# Mutating a minibinder against phosphotriesterase

A phenylalanine on a loop of phosphotriesterase marks this site, with two tyrosines of the starting 83-residue minibinder resting against it. All structures and binding effects here are computed, not measured.

Target sequence: MSDVKFWGWNKKARTMIRFIKPGDIFCFRVKDNEYRFGRIISKFPTGHLAEIFNLTSSEPNISKEKLNNATRIFSPIILDSYMLFDRKIETDGDWRIIGHQEKYTPTDVDNIYFTYGIEESCKKIDAFGNITSISEKEALGIPSLFPQNDYKIKNLLLQY

Starting binder: MSERRREYEEFKEKVREEMPGYDPKMIDAALEYLRDYGEGFDIDELVSYLRENGFTDPEEIEEFIGDLRNLYYRFKDEKQAKQ

Predicted starting complex, target first:
Amino acid sequence: MSDVKFWGWNKKARTMIRFIKPGDIFCFRVKDNEYRFGRIISKFPTGHLAEIFNLTSSEPNISKEKLNNATRIFSPIILDSYMLFDRKIETDGDWRIIGHQEKYTPTDVDNIYFTYGIEESCKKIDAFGNITSISEKEALGIPSLFPQNDYKIKNLLLQY
Amino acid sequence: MSERRREYEEFKEKVREEMPGYDPKMIDAALEYLRDYGEGFDIDELVSYLRENGFTDPEEIEEFIGDLRNLYYRFKDEKQAKQ
Repeated sequence: MSDVKFWGWNKKARTMIRFIKPGDIFCFRVKDNEYRFGRIISKFPTGHLAEIFNLTSSEPNISKEKLNNATRIFSPIILDSYMLFDRKIETDGDWRIIGHQEKYTPTDVDNIYFTYGIEESCKKIDAFGNITSISEKEALGIPSLFPQNDYKIKNLLLQY
Repeated sequence: MSERRREYEEFKEKVREEMPGYDPKMIDAALEYLRDYGEGFDIDELVSYLRENGFTDPEEIEEFIGDLRNLYYRFKDEKQAKQ
């Protein structure tokens, strides 16, 4: 049984990236009356590995029961967590940490890889931070380690 | 030349065209770091690399990295739009 604590959308408009941790629950606004939810899986060199759930809400809240039954809308991605959660902007941000799951242990992460580097320096990294040298041919079909910003994530969502 | 090498060379030219106000040696050091990391540079590692190469002004480094990231996002968006 995981213990999940929610403080909601209005409590923290901004979270400094050094305080973002595995098990954090986030919410983001796609447009008026459309909110999406996710969970931070782990810290990565370029940001944070995260899953985004296959559910939407007209309100920036999610119940523990919905969280426990949630499935991923697509394979986990690297968030540009500084730009999404930490950066000061003129208005309050559209991406917020709204809760935290205590004693969180990631599941379904054994087949998650990202690739970076070129030619002889081409590598892959798994969800646990293990790095292996590969060829660029072997890297075909492995997503880039490059972190995703708000624009790219919302465009990706349009395909689902 | 590999697709990733070709993209890196294009981005290198963009940095030199659009960021001429920065120290050319700092630009060269950053591009040298990016050669090995291509698609996924780590901000903290890049800062460390620049400091190891003699660039110690934290405000200049922070501004440079911010501009570099913004340029990289624009570059990747433009590449995706052309394809």

That phenylalanine is the target's F146. Each round mutates the binder, working from the current lead.

## Round 1: E39→D

The binder's loop residue E39 hydrogen-bonds to target S144 and pairs backbones with F146. Introducing E39→D increases the predicted affinity, and the variant becomes the current lead. D39 keeps both bonds and also lies against F146, although binder Y37 slips off target Y116. The shorter side chain probably lets the loop sit closer.

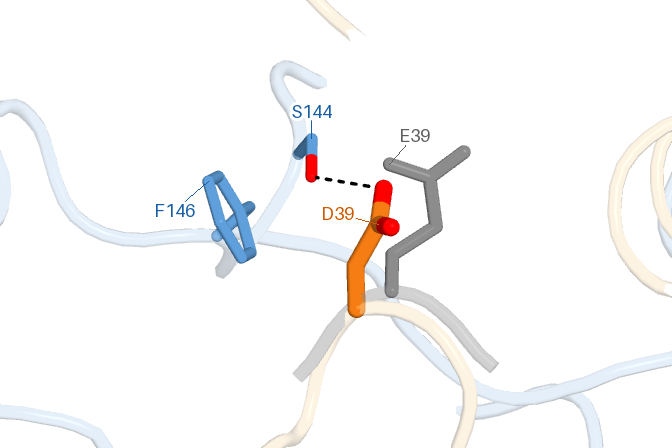
E39→D beside target S144 and F146, with the old side chain gray, the new one orange and target residues blue. The close-ups each come from a single predicted structure, whose polar contacts are dashed; a bond that most other predictions lack is treated as absent in the text.

## Round 2: I43→R

I43, in helix 3, has no lasting contact with the target. The I43→R variant is expected to bind on par with the current lead and is set aside. Binder Y37 returns to target Y116, but the arginine finds no partner, which may be why little changes.

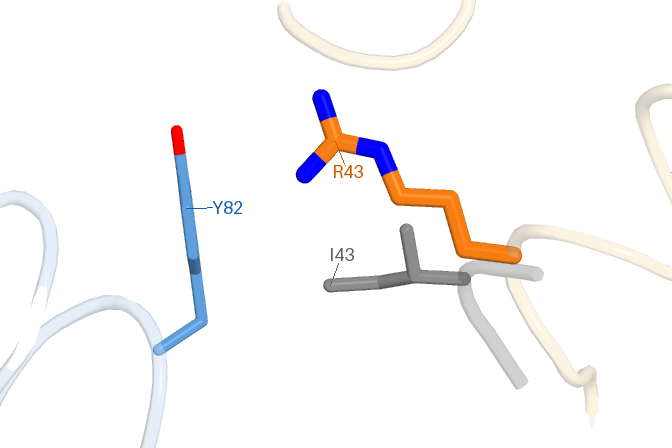
I43→R with target Y82.

## Round 3: D36→E

In the current lead, D36 of helix 2 only grazes target G117, I118 and S121. The D36→E form is predicted to grip about as tightly, so the lead stands. E36 brushes the same residues, apparently gaining little from its length. Elsewhere, binder R69 adds a hydrogen bond to the backbone of target T46.

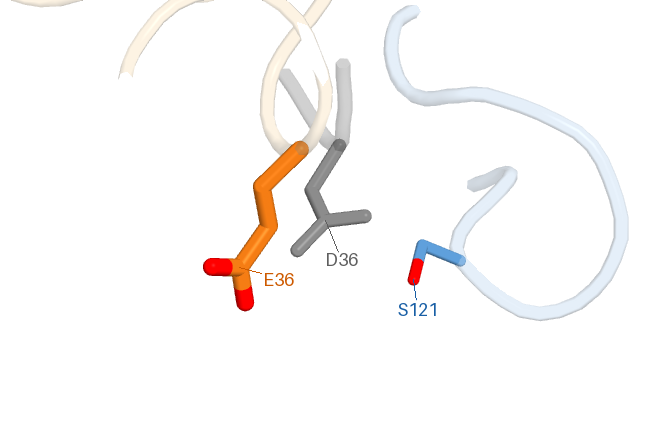
D36→E with target S121.

## Round 4: E62→F, Y73→R and Q80→E

All three sit in helix 4. E62 has no stable target contact, and Q80 hydrogen-bonds to target K152. Y73 hydrogen-bonds to target D80 and the P147 backbone while resting on F146 and N149. With these mutations in place, modelled binding improves, and all three carry forward.

R73 keeps the tyrosine's partners but now forms a salt bridge with target D80. Binder E80 forms another with target K152, while F62 stays unengaged. Better charge pairing is a likely cause, though no single mutation can be credited.

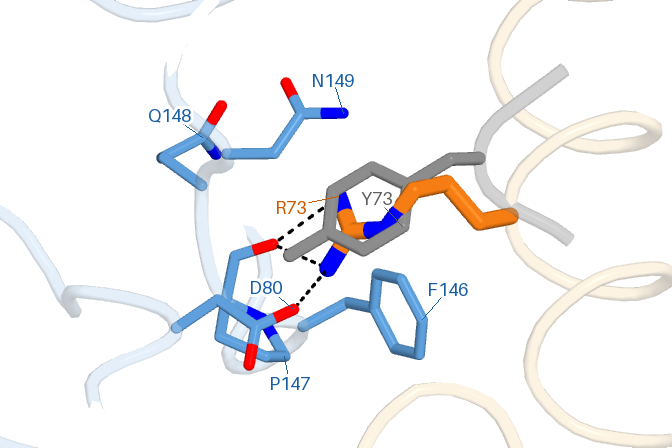
Y73→R among target D80, F146, P147, Q148 and N149.

## Round 5: D39→Y and R73→S

Binder D39 holds target S144 and F146, while binder R73 engages D80, F146, P147 and N149. Introducing the pair sharply decreases predicted affinity, and it is dropped. Y39 merely skims target L145 and F146, and S73 hardly reaches F146 and N149. Tyrosine may be too bulky for the loop and serine too short to reach D80, but their effects cannot be separated.

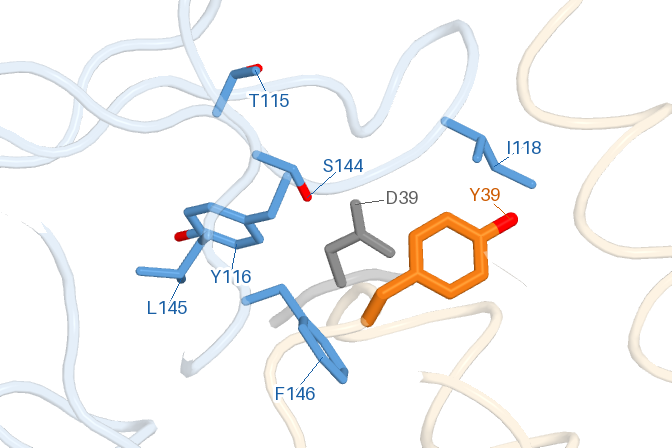
D39→Y with target T115, Y116, I118, S144, L145 and F146.

## Round 6: Y37→F, G38→A and D39→E

Y37 in helix 2 pairs backbones with target G117. In the following loop, G38 has no regular partner and D39 holds target S144 and F146. The triple variant is expected to bind far more weakly than the current lead and is discarded.

F37 and A38 only brush target Y116 and G117, respectively, and E39 retains just the S144 hydrogen bond. Binder S2 also stops resting on target E119. Both backbone pairings are gone, suggesting that the turn has shifted, perhaps through losing glycine's flexibility.

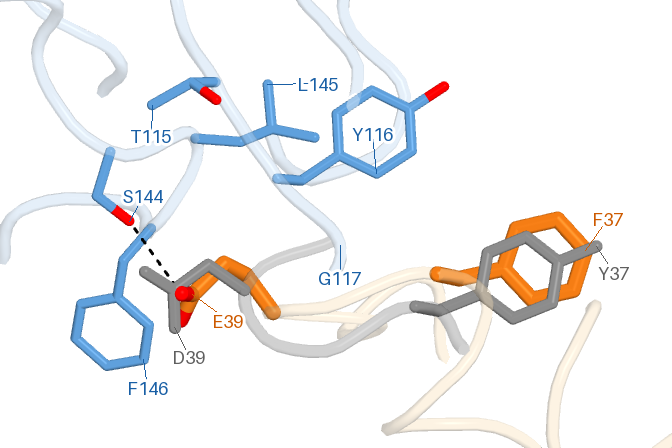
D39→E and Y37→F with target T115, Y116, G117, S144, L145 and F146.

## Round 7: D42→V and Y72→K

Loop residue D42 lies against target P45, and Y72 of helix 4 against target F146. The doubly mutated form is predicted to hold about as tightly and is not kept. V42 and K72 preserve those contacts, while binder R4 settles against target T115 and binder K76 against F146. Both positions seem to supply packing that quite different side chains can provide.

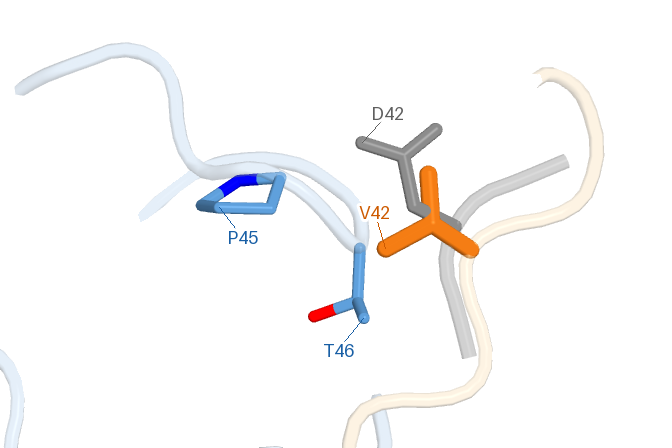
D42→V with target P45 and T46.

## Round 8: D36→E

D36 still just skirts target G117, I118 and S121, but the lead now includes the round 4 mutations. With D36→E in place, computed binding is better, and the mutation is adopted. E36 adds a faint contact with target K123, and binder Y37 regains target Y116. The longer acid may feel the lysine's charge, though such light contacts do not fully explain the difference from round 3.

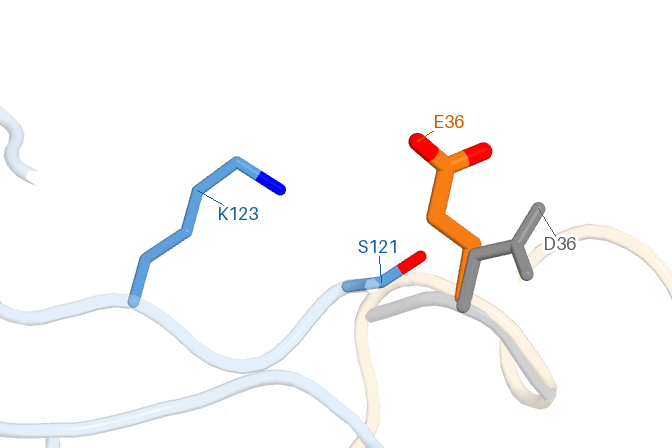
D36→E with target S121 and K123.

## Round 9: R69→Y and R73→Y

Both helix 4 arginines form salt bridges with target D80, and R73 also touches F146, P147 and N149. Introducing the two tyrosines greatly lowers predicted affinity, so the arginines stay.

Y69 hydrogen-bonds to target D80 and leans on it and F146. Y73 rests on target F146 and N149 and bonds to the backbone from P147 to N149. Binder S2 loses its hydrogen bond to target E119, and binder Y37 leaves Y116. The new neutral contacts apparently cannot replace positive charge beside D80.

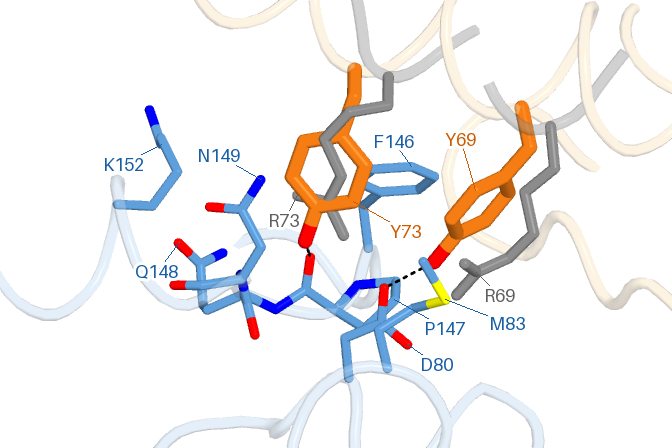
R69→Y and R73→Y with target D80, M83, F146, P147, Q148, N149 and K152.

## Round 10: R5→L

R5, in helix 1, lies along target I118 and E119 and forms a salt bridge with the latter. The R5→L variant is expected to bind much more weakly, and the lead is unchanged. No reliable bound arrangement emerges, so new contacts cannot be read. Leucine could suit I118 but cannot pair with E119, suggesting that the salt bridge anchors this helix.

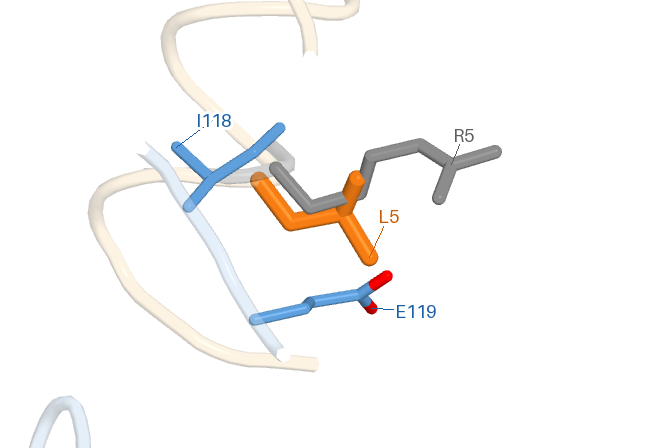
R5→L with target I118 and E119.

## Round 11: R73→F

Binder R73 bridges to target D80, bonds to the P147 backbone and rests on F146 and N149. The R73→F form is predicted to grip less tightly and is passed over. The ring sits against target D80, F146 and P147 but makes neither polar bond. Binder K76 gains contact with F146, and binder S2 loses its bond to E119. Packing alone seems a poor substitute for arginine's charge and hydrogen bonding.

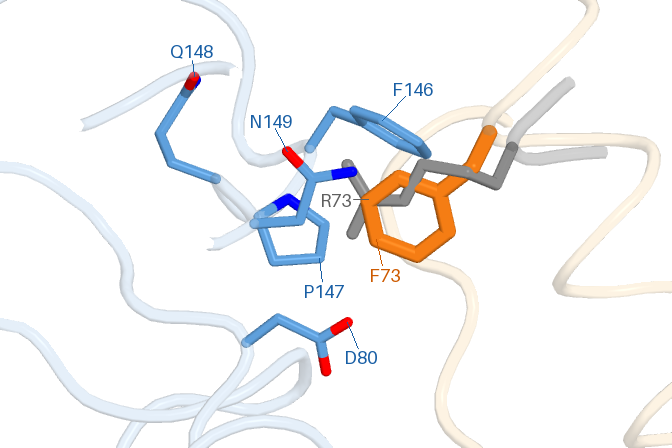
R73→F with target D80, F146, P147, Q148 and N149.

## Round 12: R5→L, Y37→N and A81→K

Binder R5 engages target I118 and E119, and binder Y37 touches Y116 and pairs backbones with G117. A81 in helix 4 has no settled partner. With all three mutations in place, modelled binding is far worse, and the variant is dropped. The binder cannot be placed with confidence. R5→L did this alone, so the result says little about the other two.

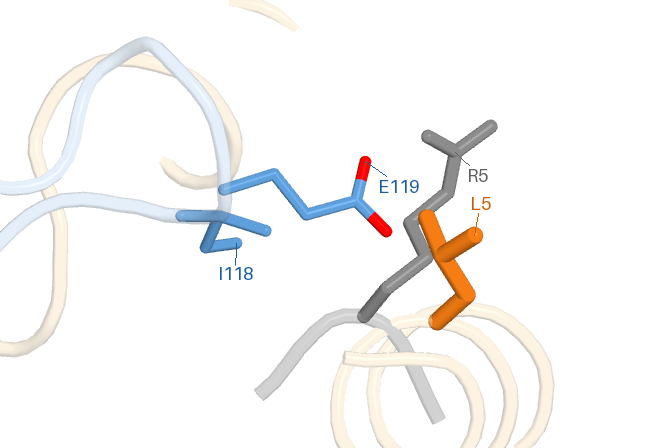
R5→L with target I118 and E119, the variant overlaid on the earlier design's pose.

## Round 13: Y37→N and G66→L

Binder Y37 contacts target Y116 and G117, while G66 in helix 4 makes no lasting contact. Introducing both mutations increases predicted affinity, giving a new lead.

N37 gives up Y116 but keeps the G117 backbone bond, which needs no ring. L66 nestles against target Y82 and R87. Binder E36 now pairs backbones with target I118, binder R69 reaches F146, and binder S2 loses its bond to E119. Leucine plausibly fills unused space and steadies the helix, but neither mutation is tested alone.

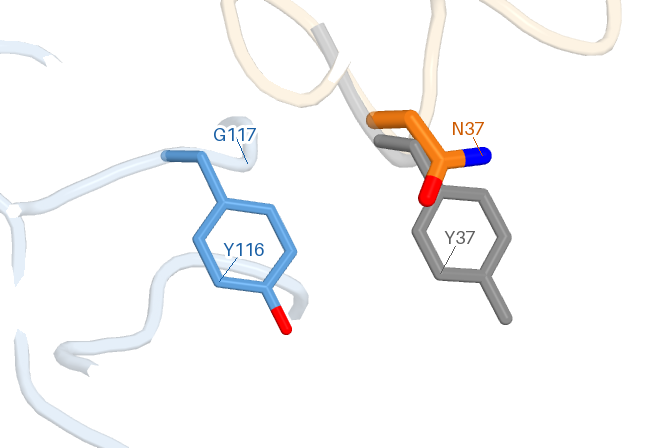
Y37→N with target Y116 and G117.

## Round 14: R5→L

In this lead, binder R5 still rests on target I118 and bridges to E119. The R5→L variant is expected to show far weaker binding and is rejected. Again there is no trustworthy pose, so the added contacts elsewhere apparently cannot compensate for the arginine.

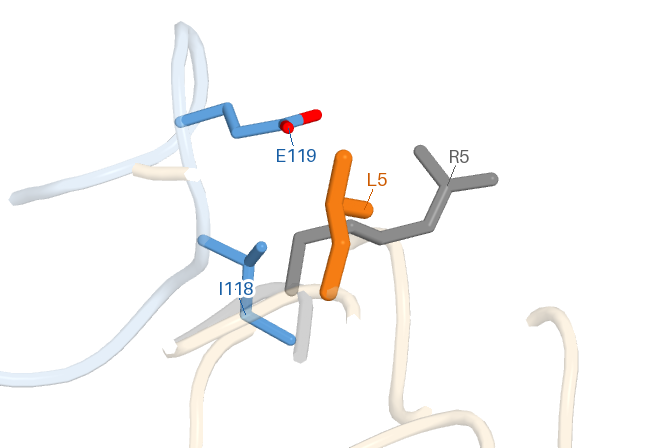
R5→L with target I118 and E119, the variant superimposed on the earlier design's pose.

## Round 15: I43→M

I43 in helix 3 still has no consistent target partner. The I43→M form is predicted to hold less tightly, so isoleucine stays. Methionine finds no partner either, and the backbone bond from binder E36 to target I118 disappears. Altered packing within the binder is possible, but direct contacts do not explain the loss.

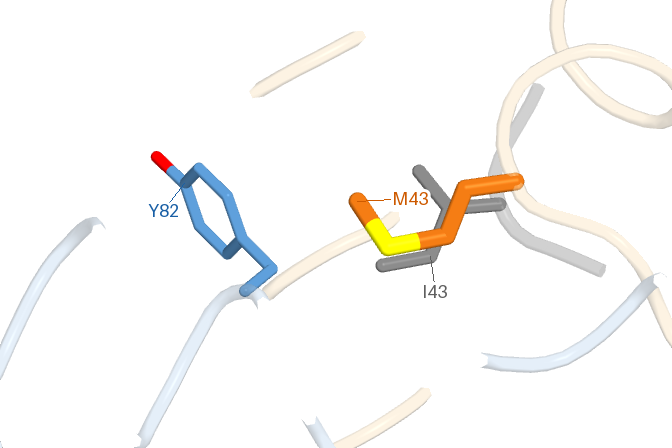
I43→M with target Y82.

## Round 16: F41→L

The binder's loop residue F41 leans on target F146. With F41→L in place, computed binding is about the same, and the lead stands. L41 leaves F146 and only grazes target T46. Binder E36 trades its backbone bond with target I118 for a hydrogen bond to S121. The ring may be dispensable because other binder residues also surround F146.

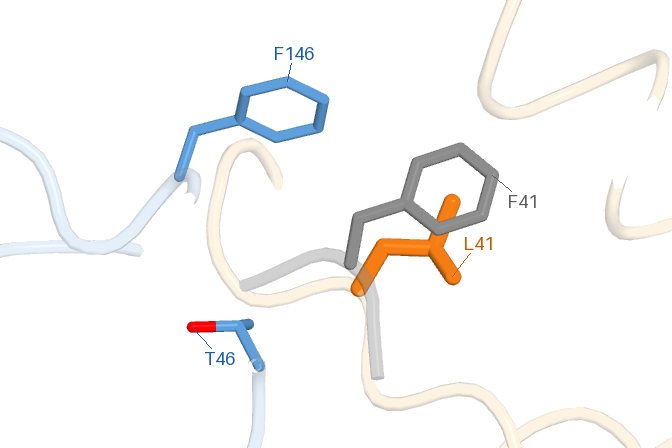
F41→L with target T46 and F146.

## Round 17: E3→L and R5→Q

In helix 1, E3 lightly touches target E136, and R5 holds target I118 and E119. Introducing the pair steeply decreases predicted affinity, and neither is kept. No dependable complex emerges. Glutamine is polar but uncharged, so the result fits a need for the E119 salt bridge, although E3→L may contribute.

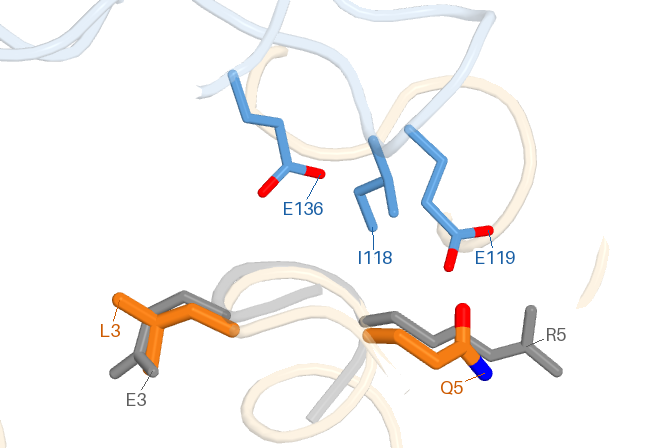
R5→Q and E3→L with target I118, E119 and E136, the variant overlaid on the earlier design's pose.

## The resulting design

The round 13 lead is the best overall, with far stronger predicted binding than the start and a confidently modelled interface. It carries D36→E, Y37→N, E39→D, E62→F, G66→L, Y73→R and Q80→E.

Final binder: MSERRREYEEFKEKVREEMPGYDPKMIDAALEYLRENGDGFDIDELVSYLRENGFTDPEEIFEFILDLRNLYRRFKDEKEAKQ

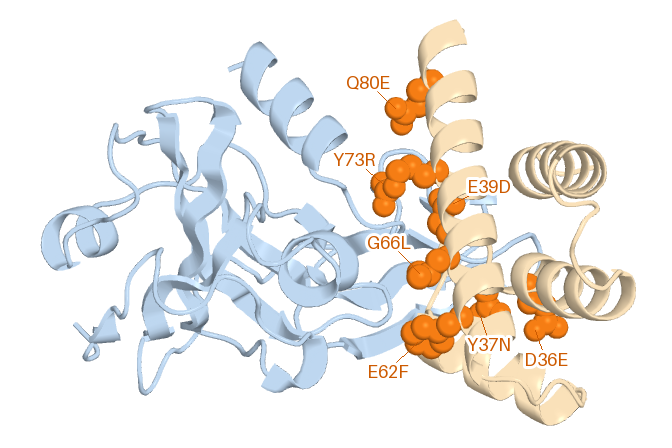
The final complex, with the target pale blue, the binder pale orange and side chains that differ from the start as orange spheres.

## What this target wants

The predictions favor binder arginines facing the target's acids: R5 against E119, and R69 and R73 against D80. They also favor a short acid at binder position 39, bonding to target S144 and lying close to F146, with backbone bonds from E36 and N37 to target I118 and G117.

Around this core, binder L66 offers a hydrophobic side chain to target Y82 and R87, and binder D77 and E80 pair with target K152. Binder R4 bonds along target T115 to G117. None of these is tested alone. Binder positions 41, 42 and 72 appear more tolerant.

The predictions argue against neutral replacements for the arginines at 5, 69 and 73, even aromatic ones that add contacts. They also disfavor methionine at 43 and changes across positions 37 to 39 that break the backbone pairing with the target.